# Nanobody design against an Actinomycetes AMP-binding protein

Target, an AMP-binding protein from Actinomycetes (possibly one domain): MTDPRPMSATLCDAFQRTAAVAPDTVALRTVGATRTVTWRALAEDVRLLAAGLAGLGVRRGDTVALMMTNRVEFFPVDLAAQHLGAIPFSVYNTLPAAQLAHVLRNSGSRVMVCETQYLPVVRESGVAVEHLILVDGDEVPAGGEETRTADDETMTYGDEAKPAEGTLSLEILRARGRANTSFDFDAAWRAVQPDDVL

Starting nanobody, numbered sequentially like the target: QVQLVESGGGLVQAGGSLRLSCAASGINVDFHKMAWYRQDPGKQRALVARIFSPGWIDYDDSVKGRFTISRDNAKNTVHLQMNSLKPEDTAVYYCNARDAEERRDYWGQGTQVTVSS

Co-folded model of the target and the binder:
């Protein structure tokens, strides 16, 4: 056996190097700068979320469906899937239930990450996604300065968790990742090949 | 049993500083979303600052650059360093912790901050 394979950098390798070199500089910022994320915090989040996804059974080559608006939480989720050698892919956030069902059946995704607002269309699709993760599932209901719809009683404190029944939040996924002590994160992302992520 | 106990509030002149502390028991501050909220009379509680488990930090616009949230994992405590205080910062400040798996919020009793001109 025969040709040695060329060594090449992956997105995961580039990410991990950048986070190591500049951990305290800003990696992500929201419009209006109310939220910033350092490279240190982003790298820790990627580590926890990758371990969490692995604990849910996400393996190299598996798909992870992402359905959300433009938001900074996209990046740690997307990067976590890539660090497993999984295939994160975006679903248009305007798809009606029948088209969403087609996409989910075709991808075979067992894990989907979305916003709470898309729960009705995901459930109407009739596809039983094994794990549904809500990127906004940890937010306290709006009071005062946080953005909310003024007349939406479902946004009152304490009750929004019922519509989210049967789902995980990012903090739950992070907690499960922290508990997944048998997962070797460094071994996983170092095993990623340049052609694992499209 | 989760308990949150705030301290460090009081009366201070405008331009001064206070350091609020939230001592937690029954929950690890490094593993949970922790936050400071303020409440004005007759109003809902409003977010001031929060820190997510991996270290993401959010600030309300009105305090950005003046207030700093931090965790002291050794003492299981969350702090809010409040610099350049203004009369409009006068409120009752509450510590909040979220147990994500139980989907439950815990609150302290609140500590009064009063900023005089």
């Amino acid at each position: 056996m025969t040709d040695p394979r060329p060594m090449s950098a992956t997105l995961c390798d580039a990410f991990q190097r950048t986070a190591a070199v500049a951990p305290d500089t800003v990696a992500l910022r929201t419009v209006g700068a109310t939220r910033t994320v350092t490279w240190r915090a982003l790298a820790e989040d990627v580590r926890l979320l990758a371990a969490g996804l692995a604990g849910l059974g996400v393996r190299r080559g598996d798909t992870v469906a992402l359905m959300m608006t433009n938001r900074v939480e996209f990046f740690p989720v997307d990067l976590a899937a890539q660090h497993l050698g999984a295939i994160p892919f975006s679903v248009y956030n305007t798809l009606p239930a029948a088209q969403l069902a087609h996409v989910l059946r075709n991808s075979g995704s067992r894990v989907m990450v979305c916003e709470t607002q898309y729960l009705p269309v995901v459930r109407e699709s009739g596809v039983a996604v094994e794990h549904l993760i809500l990127v906004d599932g940890d937010e306290v209901p709006a009071g005062g300065e946080e953005t909310r719809t003024a007349d939406d009683e479902t946004m009152t404190y304490g009750d929004e968790a019922k519509p989210a029944e049967g789902t995980l939040s990012l903090e739950i996924l992070r907690a499960r990742g922290r508990a997944n002590t048998s997962f070797d994160f460094d071994a996983a992302w170092r095993a990623v090949q340049p052609d694992d992520v499209l | 049993q989760v308990q949150l106990v705030e301290s460090g509030g009081g009366l201070v002149q405008a331009g001064g500083s206070l350091r609020l502390s939230c001592a937690a028991s029954g929950i690890n501050v490094d593993f949970h979303k922790m936050a400071w909220y303020r409440q004005d009379p007759g109003k809902q509680r409003a977010l001031v600052a929060r820190i997510f488990s991996p270290g993401w930090i959010d600030y309300d616009d009105s305090v950005k650059g003046r207030f700093t949230i931090s965790r002291d994992n050794a003492k299981n405590t969350v702090h809010l360093q409040m610099n350049s205080l203004k009369p409009e910062d006068t409120a009752v400040y509450y510590c909040n912790a979220r147990d994500a798996e139980e989907r439950r919020d815990y609150w302290g009793q609140g500590t009064q901050v009063t900023v005089s001109s």

All structures here were computed rather than measured, so every effect on binding is a prediction.

## 1. Position 57

With the starting design as the incumbent, changing isoleucine 57 to leucine in CDR2 sharply lowered predicted affinity. Ile57 had only grazed target Arg35 and Thr36, whereas Leu57 made a backbone hydrogen bond with Thr36. But the nanobody shifted, and its Phe52 and Ser53 let go of target Glu171, a loss that probably outweighed the new contacts.

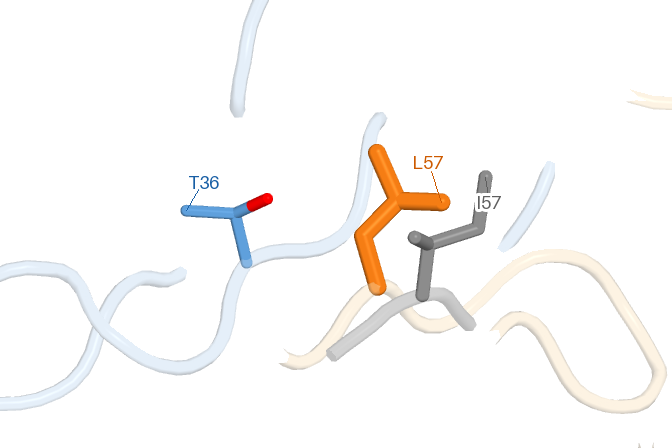
Isoleucine 57 to leucine beside target Thr36, with the old side chain gray, the new one orange and target residues blue. Each close-up shows one of several predicted models, with close polar atoms joined by dashes; only those that persist from model to model count as bonds in the text.

## 2. Position 55

With glycine 55 to leucine engineered into CDR2, the target was predicted to find the nanobody a much looser partner. Gly55 had brushed helical target Ala41, and the variant had no reliable placement. The loop may need glycine's small size or unusual backbone angles.

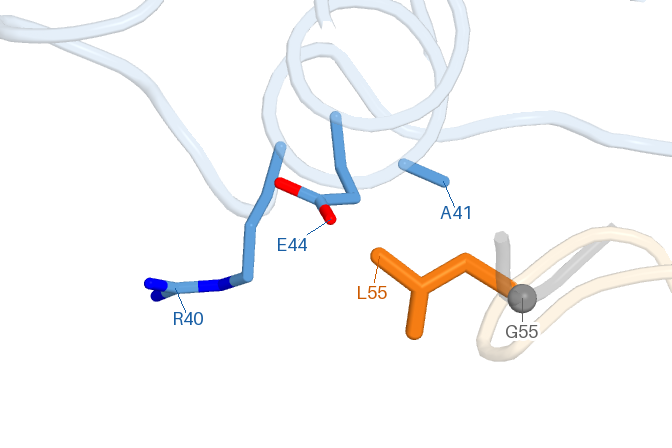
Glycine 55 to leucine near target Arg40, Ala41 and Glu44.

## 3. Positions 33 and 100

The modeled complex suggested that lysine 33 to proline in CDR1, with alanine 100 to asparagine in CDR3, greatly loosened binding. Lys33 had hydrogen-bonded to the backbone of target Asp138; proline, which cannot donate such a bond, rested against target Glu171. Asn100 bonded to Asp138 and kept alanine's contact with target Ile172, but the nanobody moved and its Glu101 lost a salt bridge to target Arg176. Either change could have been responsible.

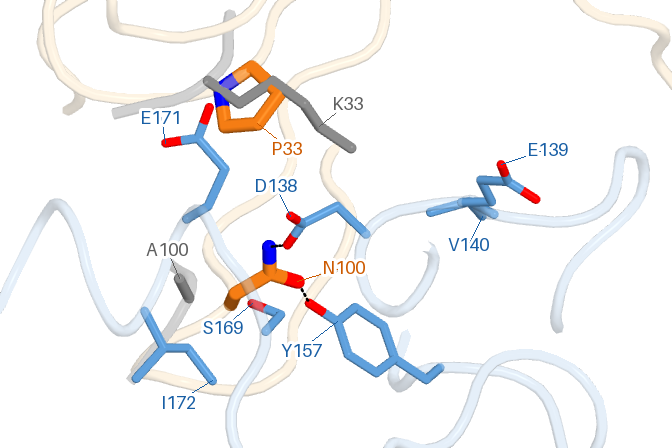
Lysine 33 to proline and alanine 100 to asparagine near target Asp138, Glu171 and Ile172.

## 4. Positions 50 and 53

Arginine 50 to asparagine with serine 53 to glutamine, both in CDR2, made for a far worse predicted binder. Arg50 had sat near the like charge of target Arg35, while Ser53 had held target Glu171 through both backbone and side chain. No convincing complex emerged, so any relief of repulsion was hidden, perhaps because glutamine was too long for serine's place.

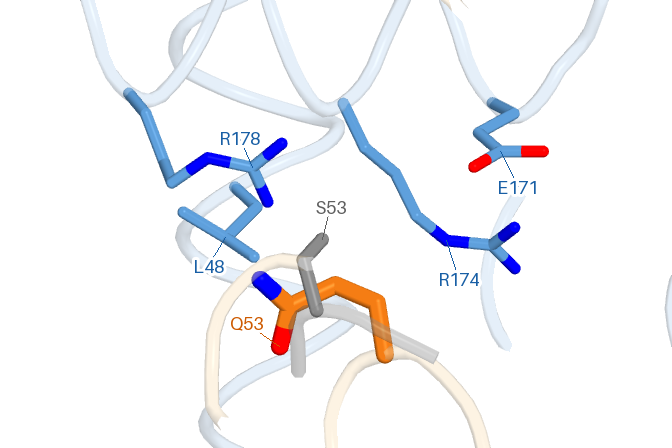
Serine 53 to glutamine among target Leu48, Glu171, Arg174 and Arg178.

## 5. Positions 52 and 54

Consider phenylalanine 52 to aspartate with proline 54 to tryptophan, again in CDR2: predicted affinity fell steeply. Phe52 had lain against target Glu171, and Pro54 against target Glu44, Asp45 and Arg174. The variant could not be placed with confidence. An acid facing a glutamate and a bulky ring replacing compact proline were both plausible causes.

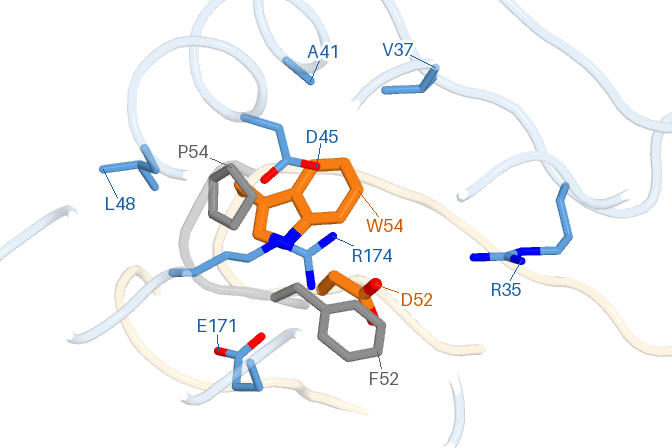
Phenylalanine 52 to aspartate and proline 54 to tryptophan near target Asp45, Glu171 and Arg174.

## 6. Position 31

Against the incumbent, phenylalanine 31 to tyrosine in CDR1 left predicted affinity near baseline. Both rings lay against target Arg178, a natural partner for aromatics, and the hydroxyl apparently added little. Phe31 stayed.

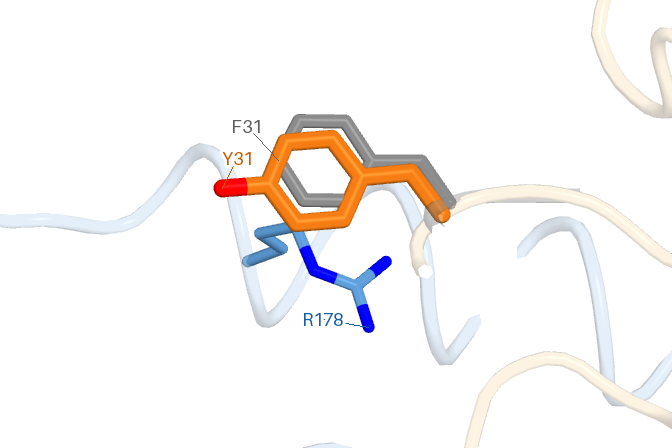
Phenylalanine 31 to tyrosine beside target Arg178.

## 7. Position 100

Once alanine 100 to threonine was introduced, the nanobody became a much looser partner in the model. Ala100 had nestled against target Glu171 and Ile172; threonine kept only Glu171. Nearby, binder Glu101 lost its salt bridge to target Arg176, and binder Arg103 its hydrogen bond to the target Thr167 backbone. The branched side chain probably pushed CDR3 off the helix.

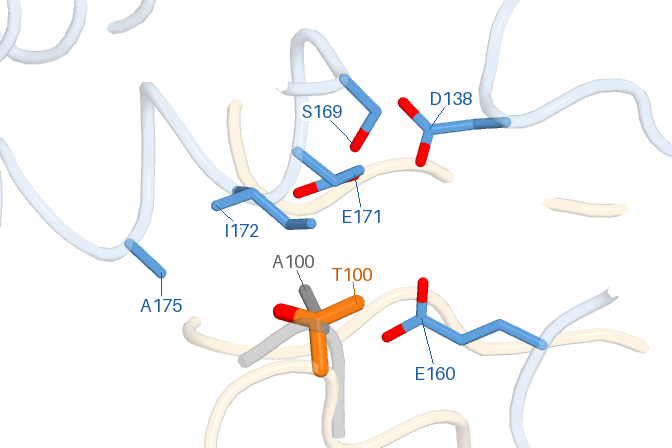
Alanine 100 to threonine near target Glu171, Ile172 and Ala175.

## 8. Positions 55 and 105

Modeling suggested that glycine 55 to alanine, with aspartate 105 to valine in CDR3, loosened binding severely. The original residues had only skimmed target Ala41 and Val140, respectively, yet the variant found no dependable position. This fitted a need for glycine at 55, although the valine could also have contributed.

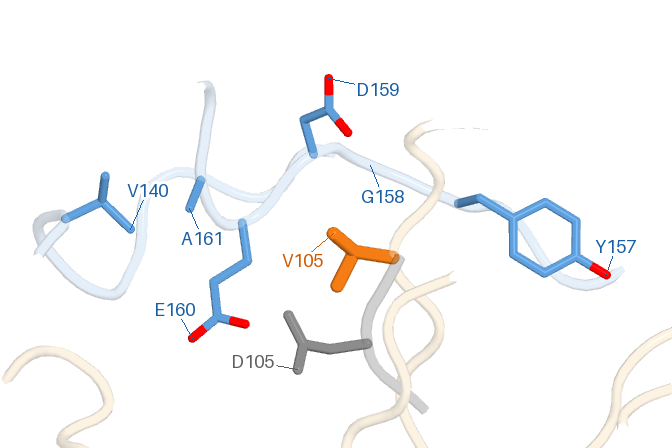
Aspartate 105 to valine near target Val140, Tyr157 and Asp159.

## 9. Positions 33 and 58

Lysine 33 to tryptophan with aspartate 58 to tryptophan in CDR2 gave a much worse predicted binder. The pair removed lysine's bond to the target Asp138 backbone and aspartate's salt bridge to target Arg35, and no trustworthy complex resulted. Lost polar contacts or added bulk at either site might explain it.

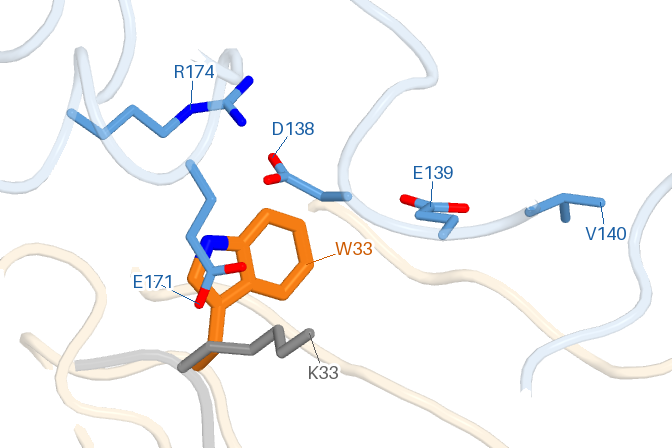
Lysine 33 to tryptophan near target Asp138, Val140 and Glu171.

## 10. Positions 30 and 100

Take aspartate 30 to alanine in CDR1, together with alanine 100 to threonine: predicted affinity dropped far below the incumbent's. Residue 30 stayed at the fringe of target Arg178. The nanobody shifted, Thr100 again missed target Ile172, and the salt bridge to target Arg176 broke. Threonine alone had done similar damage, so this said little about Ala30.

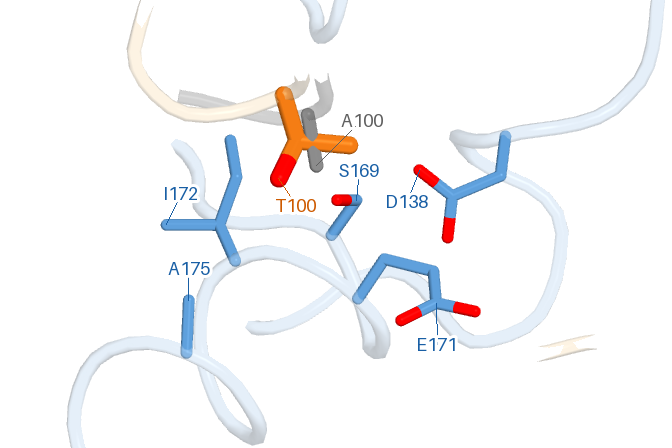
Alanine 100 to threonine beside target Glu171 and Ile172.

## 11. Positions 53 and 58

Relative to the incumbent, serine 53 to histidine with aspartate 58 to glutamate greatly lowered predicted affinity. His53 leaned on target Leu48 instead of bonding to target Glu171. Glu58 still touched target Arg35 but made no salt bridge, despite keeping the charge. The nanobody moved and gained contacts elsewhere, including a salt bridge from its Lys33 to target Asp138, which apparently did not compensate.

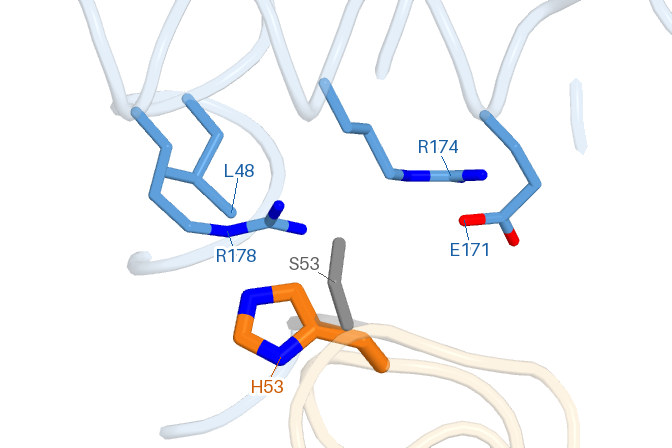
Serine 53 to histidine among target Leu48, Glu171, Arg174 and Arg178.

## 12. Position 30

With aspartate 30 to glycine built in, the target was expected to find the nanobody a tighter partner. Both residues made only glancing contact with target Arg178, and framework Gln44 lost its contact with target Gly143, so the contacts did not explain the gain. Glycine may have let CDR1 settle more comfortably. This design became the incumbent.

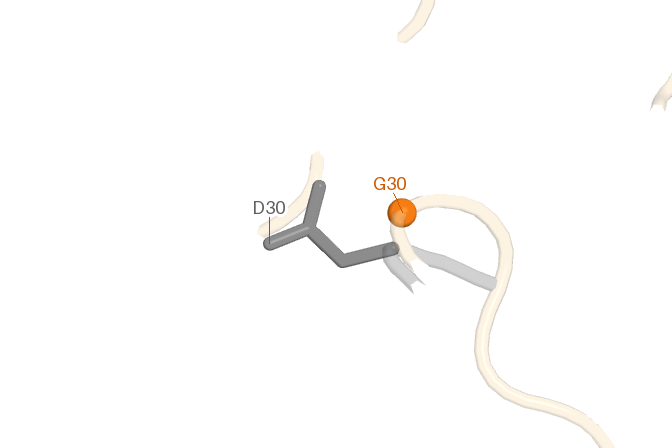
Aspartate 30 to glycine, with no target residue close enough to draw.

## 13. Positions 33 and 57

The model indicated that lysine 33 to methionine with isoleucine 57 to leucine tightened binding. Met33 gave up lysine's hydrogen bond and lay against target Asp138 and Glu171, while Leu57 again made a backbone bond with target Thr36. As the nanobody shifted, its Arg98 bonded to the backbone of target Asp138 and Val140 and its Phe52 reached target Arg35, although its Trp56 packed less against target Asp45. This time the hold on Glu171 survived. Both changes joined Gly30 in the incumbent.

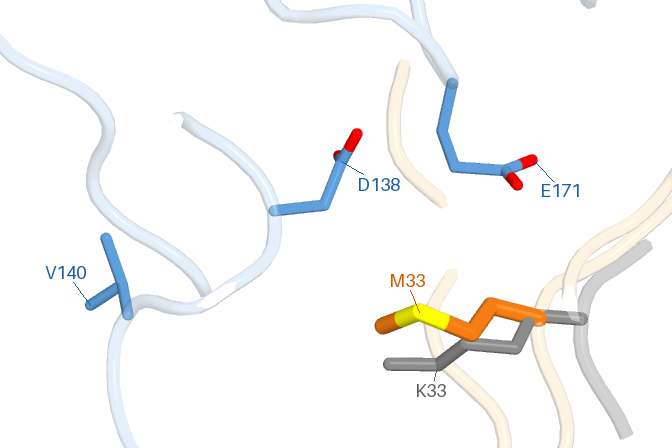
Lysine 33 to methionine near target Asp138, Val140 and Glu171.

## 14. Position 33

Reverting methionine 33 to lysine made for a far worse predicted binder. Lysine regained its bond to the target Asp138 backbone, but the nanobody moved, its Arg98 lost that same partner, and its Trp56 left target Leu28. Met33 therefore mattered alongside Leu57, perhaps because a neutral, flexible chain filled the space without competing with Arg98. Methionine stayed, though it was never tested without Leu57.

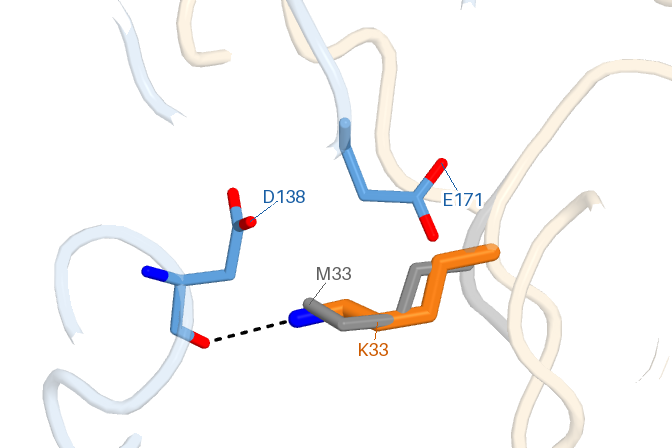
Methionine 33 to lysine beside target Asp138 and Glu171.

## 15. Position 53

Consider serine 53 to tryptophan: computed affinity fell far below the incumbent's. Serine's paired bonds to target Glu171 gave way to a variant with no credible placement. As the glutamine and histidine variants had hinted, this site probably had little room for larger side chains.

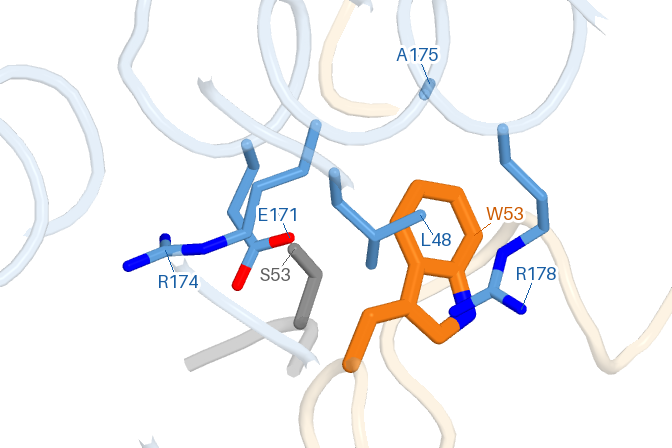
Serine 53 to tryptophan among target Leu48, Glu171, Arg174 and Arg178.

## 16. Position 59

Tyrosine 59 to phenylalanine in CDR2 kept predicted affinity at about the incumbent's level. Tyr59 had made a backbone hydrogen bond with target Thr34, which Phe59 merely brushed. Neither that bond nor the hydroxyl seemed essential, but Tyr59 was retained.

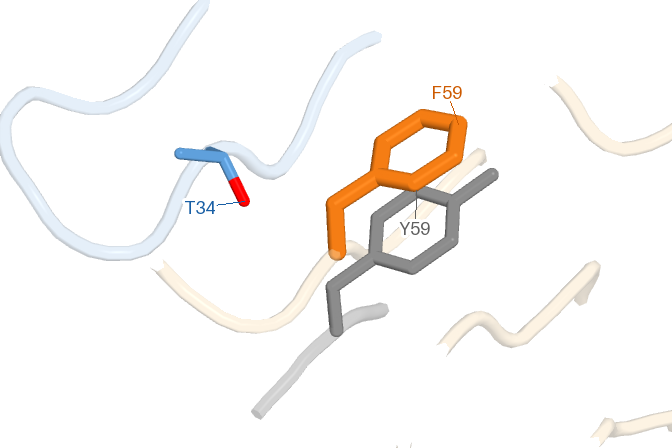
Tyrosine 59 to phenylalanine beside target Thr34.

## 17. Position 106

With tyrosine 106 to tryptophan placed in CDR3, the nanobody was predicted to be an essentially unchanged partner. Tyrosine had no consistent target contact, and tryptophan only grazed target Arg148. A shift cost contacts with target Ala142 and Ala175, apparently with little consequence. Tyr106 stayed.

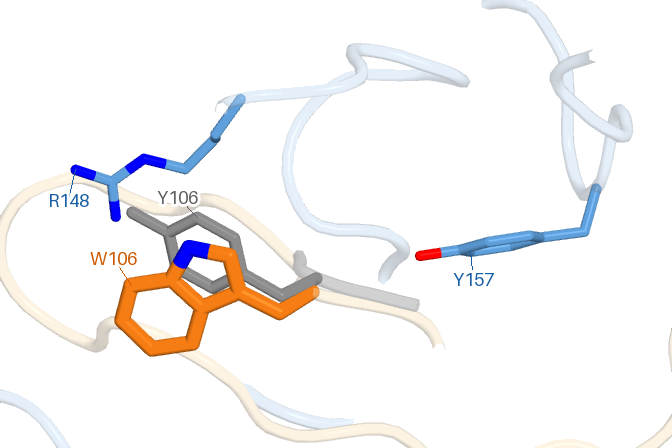
Tyrosine 106 to tryptophan near target Arg148 and Tyr157.

## The resulting design

The best design came from step 13 and carried aspartate 30 to glycine, lysine 33 to methionine and isoleucine 57 to leucine. It was predicted to bind far better than the start, with a confidently modeled interface.

Final nanobody: QVQLVESGGGLVQAGGSLRLSCAASGINVGFHMMAWYRQDPGKQRALVARIFSPGWLDYDDSVKGRFTISRDNAKNTVHLQMNSLKPEDTAVYYCNARDAEERRDYWGQGTQVTVSS

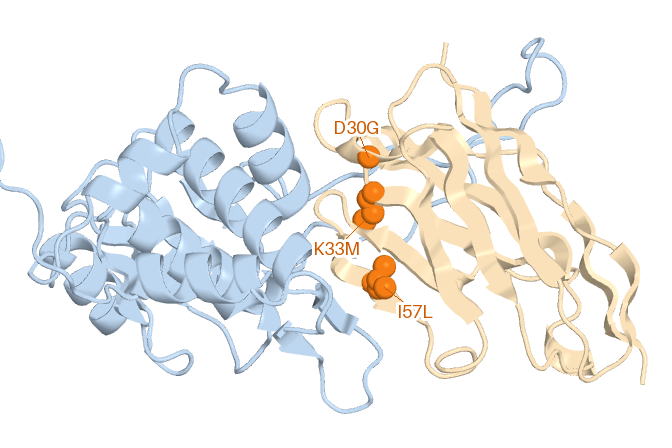
The whole final complex, with the target pale blue, the nanobody pale orange and side chains that differ from the start as orange spheres.

## What the predictions favor

The predictions favored a close fit around target Glu171, with a small hydrogen-bonding serine at binder position 53, an aromatic ring at 52 and alanine at 100. Beside them, binder Glu101 paired with target Arg176, and either phenylalanine or tyrosine at 31 suited target Arg178.

The rest of CDR2 carried the neighboring patch: compact Pro54 against the target helices, Gly55, and a short acid at 58 for target Arg35. Binder Trp56, never varied, covered target Leu28, Val37, Val72 and Pro76 and hydrogen-bonded to target Asp45. The models also preferred glycine at binder position 30 and methionine at 33 together with leucine at 57, a combination in which binder Arg98 reached the target's Asp138 loop.

What they argued against was extra bulk at binder positions 53, 55 and 100, and Leu57 combined with Lys33. Variants with proline or tryptophan at 33, or replacements at 50, 52, 54, 58 or 105, also fared badly, but those changes came only in pairs and could not be blamed individually.